The target was the HTH-type transcriptional regulator Xre from Bacillaceae, possibly just one domain of it.

Target sequence: MSILAKRMRHIREIKGHSQTKVAHALGISNVQLSRYESSERKPDPDFIKNIADFYEVSTDYLLGIIDTYTHQHSDEIDKVLNDPELGLWFKDIKDSAPERQEELRQFWEFIKMKEKNRKPEDKQK

Starting minibinder: SNPDDEEEERLMRELIRLMKKLIRLIKEKRRTGDDEESERLVREIWETWDEMIRVIRRLMRRQ

A model of the two together, with the target as the first chain:
Amino acid sequence: MSILAKRMRHIREIKGHSQTKVAHALGISNVQLSRYESSERKPDPDFIKNIADFYEVSTDYLLGIIDTYTHQHSDEIDKVLNDPELGLWFKDIKDSAPERQEELRQFWEFIKMKEKNRKPEDKQK
Amino acid sequence: SNPDDEEEERLMRELIRLMKKLIRLIKEKRRTGDDEESERLVREIWETWDEMIRVIRRLMRRQ
């Protein structure tokens, strides 16, 4: 059984979904989903992305490149960090609240640490 | 489940909540034309920032 099939079944069971519910949400038949979860059929790469999006996990998790499915916090942090209001706030701190610059440095050090942990490459373990 | 992982998860959720709150307060401050409301929002913004930094320090300590 492929790692993809095993992880699809695992995450569905953790989230408490039936095959019927997931198949309907993904726009496929129950038989097709059952075959994916048993390794009788492999989904196309584009459909693997749809599966990952539905379960809110990474394709790297589904494909066995990383061991955890809880990367959602990194994606959610990225969305917040990309809000332009937050960028303007950081600029305001930098320009007008110099006594807060240690706190700003601690914030960015934390973000940098999380970005390294979010993108594990097979080159480092 | 591991209690240390659960505590880190709780702290991460709290951090994300505080960051979203900070953004909401900043947007509200930009929209207000009232000086008294603006001063209240500035205080709340800095209180929210202080909470974020406390959570970050706890998260960095637990790594």

All structures here were modelled, and computation, not experiment, decided whether a change strengthened, weakened or maintained binding.

The first mutant combined I16F, M19E and L59A, and predicted binding was far weaker. In the starting binder, Ile16 rested against the target's His73, Glu76 and Ile77, Met19 against its Val80, Leu81 and Phe107, and Leu59 against its Phe110. No reliable pose emerged for the mutant. Putting a carboxylate in Met19's hydrophobic surroundings was a plausible cause, though the replacements could not be separated.

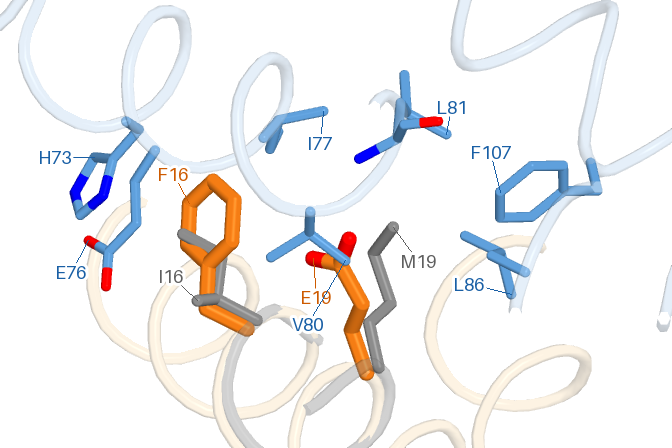
I16F and M19E overlaid on the earlier pose near target Ile77, Val80 and Phe107, with old side chains gray, new ones orange and target residues blue. Each close-up shows one of several predicted models, with close polar atoms joined by dashes; the text counts only contacts that most of the models share.

M12I with W49Y was predicted to leave binding about the same, so the starting design remained the incumbent. Binder Ile12 kept methionine's contact with target His73 but lost Phe110. Binder Trp49 had lain among the target's Phe90, Ile93, Glu103, Leu104 and Phe107. Tyrosine gave up much of that packing, but retained Leu104 and the hydrogen bond to Glu103, and added one to the backbone of target Arg100, which may have compensated.

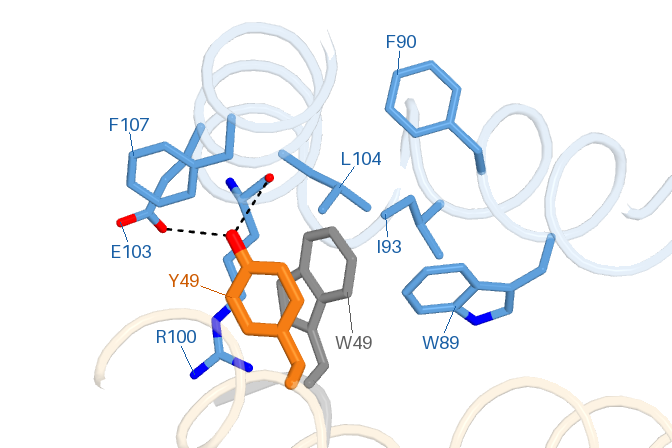
W49Y among target Phe90, Arg100, Glu103 and Leu104.

A mutant carrying I16Q, K27D and M52L was expected to be a much weaker binder and could not be placed confidently on the target. Binder Lys27 had formed a salt bridge with target Asp83 and touched Glu85, so an aspartate there probably met repulsion. Glutamine also made Ile16's packing site more polar, while leucine reshaped the side chain facing target Phe107.

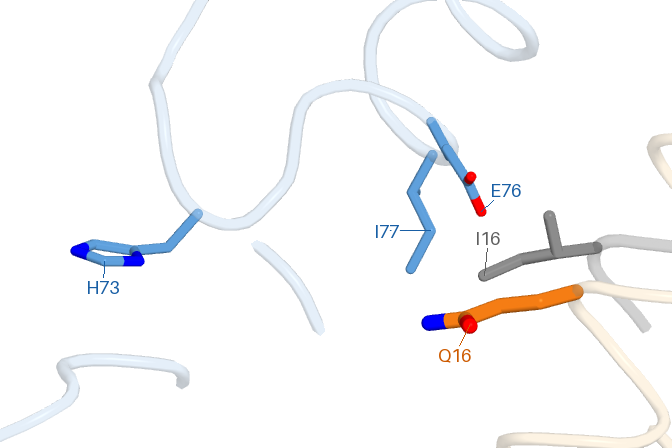
I16Q beside target His73, Glu76 and Ile77.

Together, I16Y, L22Y and R30I were predicted to diminish binding sharply. Binder Leu22 had leaned on target Trp89, and binder Arg30 had paired with target Glu85. With no dependable pose, I could only infer that the tyrosines fitted poorly where smaller aliphatic residues had been. Isoleucine, meanwhile, could not form the salt bridge.

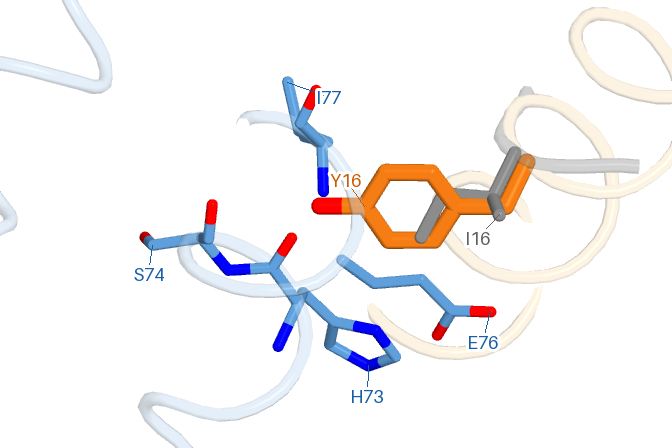
I16Y overlaid on the earlier pose near target His73, Glu76 and Ile77.

For K27N, R30K and W49Y, predicted binding was also far weaker, and the pose was uncertain. Tyr49 had been tolerated alongside M12I, so suspicion fell on the binder's basic pair facing target Asp83 and Glu85. Asparagine removed a positive charge, and lysine may not have reproduced arginine's reach and geometry.

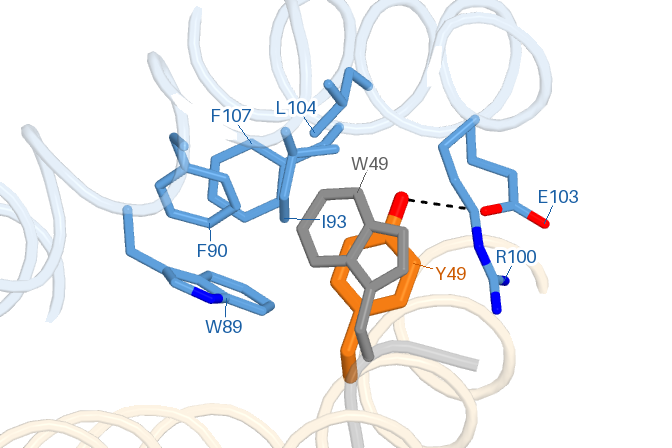
W49Y with target Trp89, Phe90, Glu103 and Phe107.

The pair I16M and I23K was predicted to diminish binding. Binder Met16 still touched target Glu76 and Ile77, but no longer His73. Binder Lys23 gained a salt bridge to target Asp83 while abandoning isoleucine's packing against Val80 and Leu86, and binder Lys20 lost Val80 too. The new charge pair apparently did not repay the lost packing.

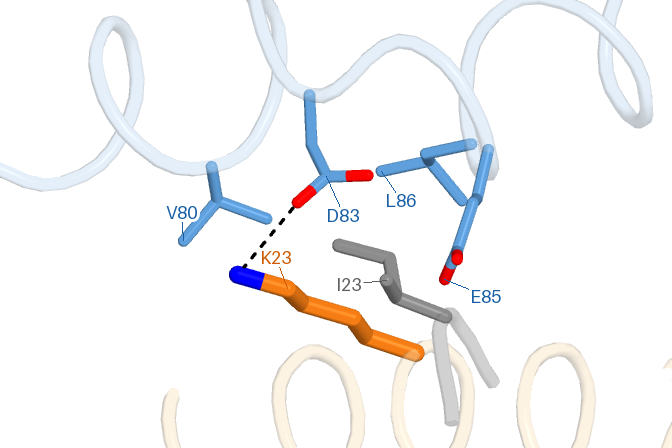
I23K near target Val80, Asp83 and Leu86.

With E8R, L22Q and D50E, the design was expected to be a far weaker binder, and no convincing complex was found. Binder Glu8 had made a salt bridge with target Lys114, which arginine would turn into a meeting of like charges. Glutamine put a polar group where Leu22 had met target Trp89. D50E kept the charge that paired with target Arg100, though also the one close to target Glu103.

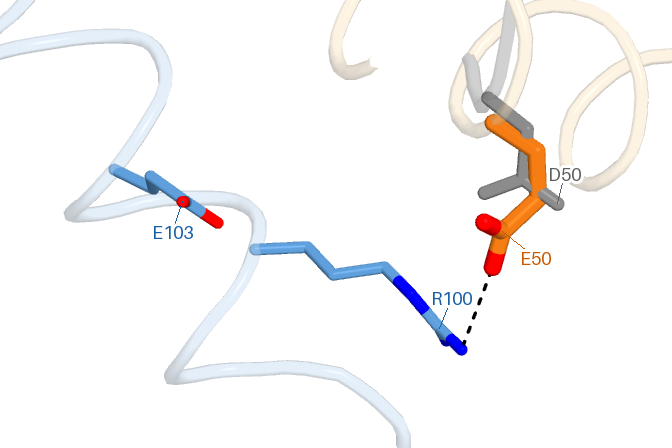
D50E with target Arg100 and Glu103.

D5E plus I45A was predicted to boost binding, and this mutant became the incumbent. Binder Asp5 had no consistent partner, and the longer glutamate only grazed target His10. On the second helix, Ala45 still met target Trp89, as isoleucine had, while binder Ile26 picked up target Glu85. Alanine favors helices and may have eased the fit around Trp89, but these small contact changes did not really explain the gain.

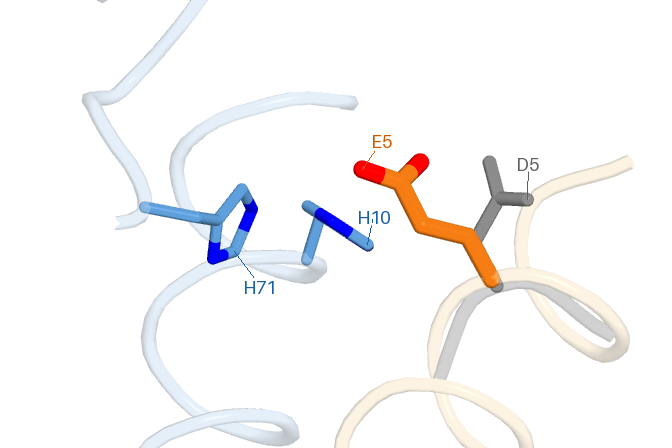
D5E near target His10 and His71, with the old binder overlaid on the new pose.

Adding L22N and K27E made predicted binding much weaker than the incumbent's. The mutant had no trustworthy pose, but both replacements echoed earlier ones. A polar amide took away leucine's hydrophobic contact with target Trp89, and an acid replaced the lysine beside the target's acidic Asp83 and Glu85.

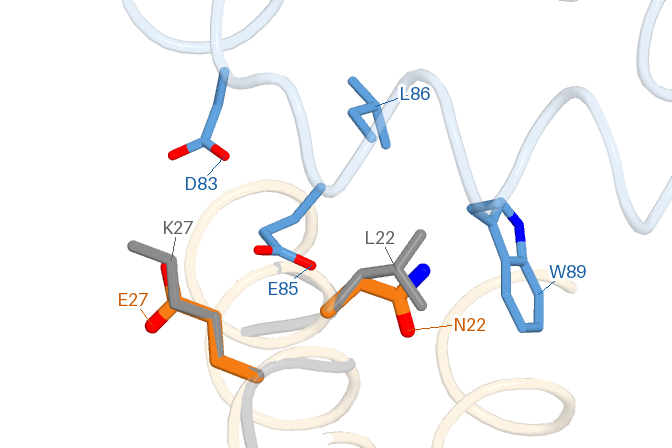
K27E and L22N overlaid on the earlier pose near target Asp83, Glu85 and Trp89.

The combination of R13N, W49I and M60E was predicted to diminish binding greatly, leaving the binder's placement unresolved. Binder Arg13 had only brushed target Tyr69 and His73, so the others seemed likelier causes. Isoleucine lacked both the broad ring and the hydrogen bond to target Glu103 that tryptophan and tyrosine had offered at position 49. Glu60 brought negative charge to where methionine had packed against target Glu109 and Phe110.

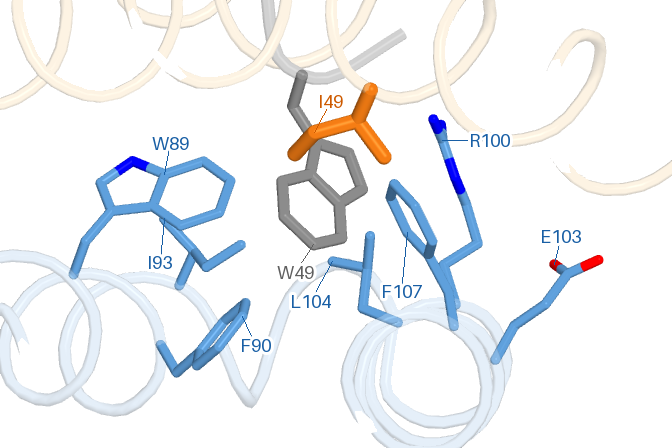
W49I among target Trp89, Phe90, Glu103 and Phe107.

E5R, E6D and I16L left predicted binding essentially unchanged, and were not kept. Neither Arg5 nor Asp6 of the binder held a steady contact, whereas the incumbent's Glu6 had lain against target His10 and Ile14, close to the like-charged Glu13. Binder Leu16 lost target His73 but retained Glu76 and Ile77, suggesting that a similarly sized aliphatic residue could serve there.

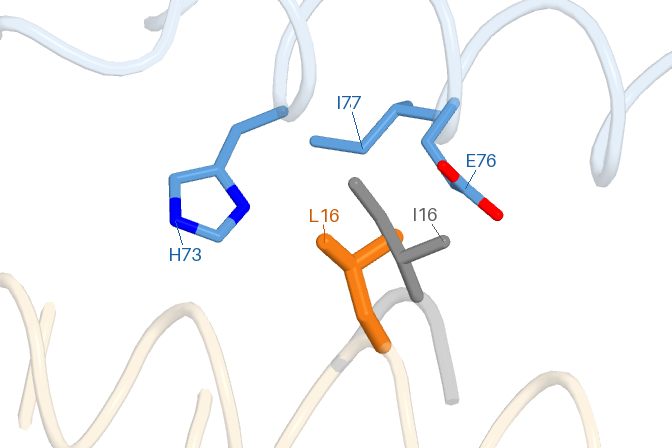
I16L against target His73, Glu76 and Ile77.

The M19Q and I23V mutant was expected to be a much weaker binder. Its Gln19 hydrogen-bonded to the backbone of target Val80 and packed against Val80 and Leu86, but lost methionine's contacts with Leu81 and Phe107. Binder Met52 lost Phe107 as well, while Val23 kept target Asp83 and added Glu85. The hydrogen bond seemed a poor trade for hydrophobic packing.

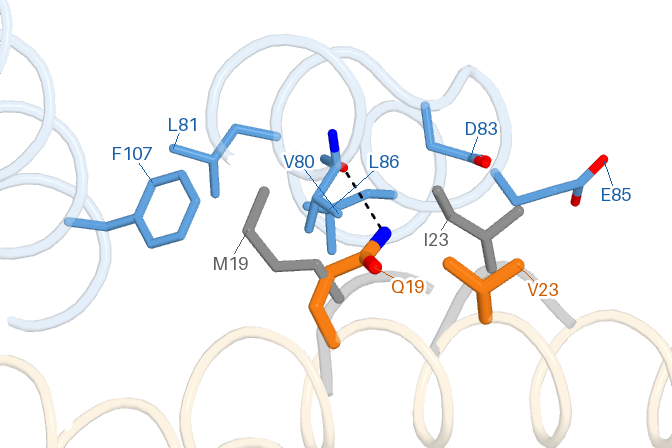
M19Q and I23V near target Val80, Leu81, Leu86 and Phe107.

Predicted binding was likewise far weaker with M19E, K20L and I23V. Binder Glu19 lost target Val80 and Leu81 and scarcely reached Phe107. Leu20 gave up lysine's contact with Val80 and only skimmed target Glu76, and Val23 shifted from Asp83 to Val80. Binder Glu9 also let go of target His73, so the first helix appeared to loosen, consistent with charge being unwelcome at position 19.

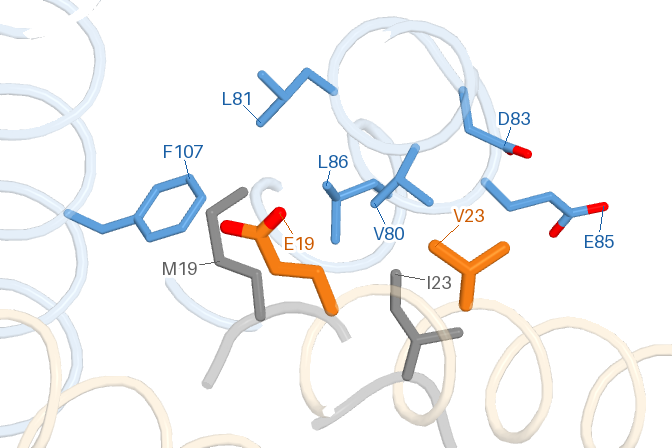
M19E and I23V with target Val80, Leu81, Asp83 and Phe107.

Combining I23V, R30N and W46Q was predicted to diminish binding severely, and gave no credible pose. Binder Trp46 had covered target Trp89, Ile93 and Arg100, a surface that glutamine was probably too small and polar to match. Asn30 could not keep the salt bridge to target Glu85, and valine shortened the side chain beside target Asp83.

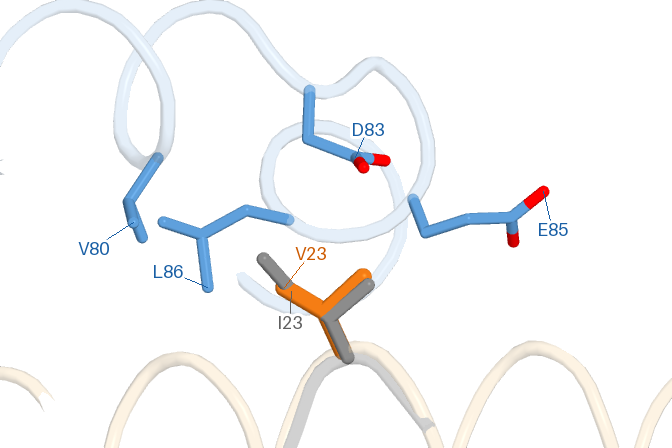
I23V overlaid on the earlier pose near target Val80, Asp83 and Leu86.

R13T with I56H gave much weaker predicted binding. Binder Thr13 retained only a faint touch on target His73. Binder His56 still packed against target Phe107 and Phe110, but its neighbor Arg57 lost the hydrogen bond to target Gln106. A bulkier, polar ring may have suited those phenylalanines poorly, although the contact changes looked modest for so large a drop.

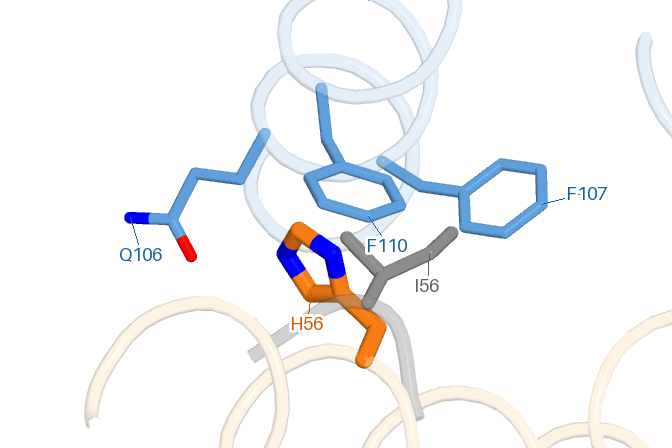
I56H beside target Gln106, Phe107 and Phe110.

A mutant with E6I, I26L and I56V was expected to be a stronger binder, and took over as the incumbent. Binder Ile6 had no steady contact, giving up glutamate's packing but also its possible repulsion from target Glu13. Leu26 kept target Glu85 and Trp89, and Val56 kept target Phe107 and Phe110, though binder Met52 lost Phe107. Subtle improvements in fit may have helped, but the contacts did not single out a cause.

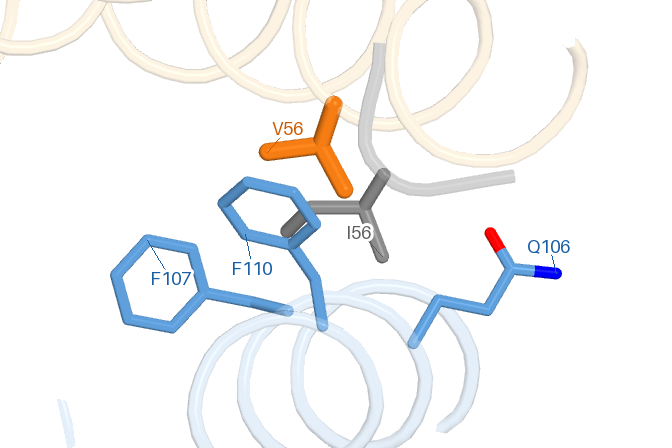
I56V beside target Gln106, Phe107 and Phe110.

That design, carrying D5E, E6I, I26L, I45A and I56V, was the best overall, with a confidently modelled interface and far stronger predicted binding than the start.

Final sequence: SNPDEIEEERLMRELIRLMKKLIRLLKEKRRTGDDEESERLVREAWETWDEMIRVVRRLMRRQ

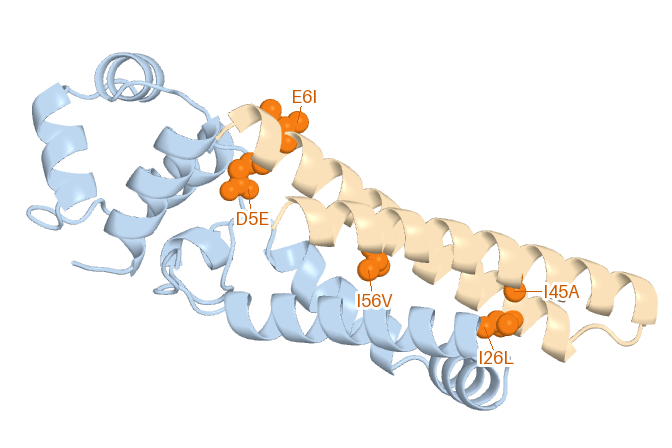
The final complex, with the target pale blue, the binder pale orange and side chains differing from the start as orange spheres.

The predictions favored a hydrophobic core spread over both binder helices. On the first, that meant isoleucine or leucine at 16 against target Ile77, Met19 against Val80, Leu81 and Phe107, and Leu22, Ile23 and Leu26 around the target's Leu86 and Trp89. On the second, it meant Trp46 over target Trp89 and Ile93, an aromatic hydrogen-bond donor at 49 reaching Glu103, and a compact aliphatic residue at 56 against Phe107 and Phe110. Alanine sufficed at 45.

Around that core, the favored designs kept complementary charges: binder Lys27 and Arg30 for target Asp83 and Glu85, binder Glu8 for Lys114, and binder Asp50 for Arg100. The changes to avoid appeared to be polar residues at 19, 22 or 56, aromatic rings at 16, and loss or reversal of the charge at 27. Since every mutant bundled several replacements, these preferences remained inferences.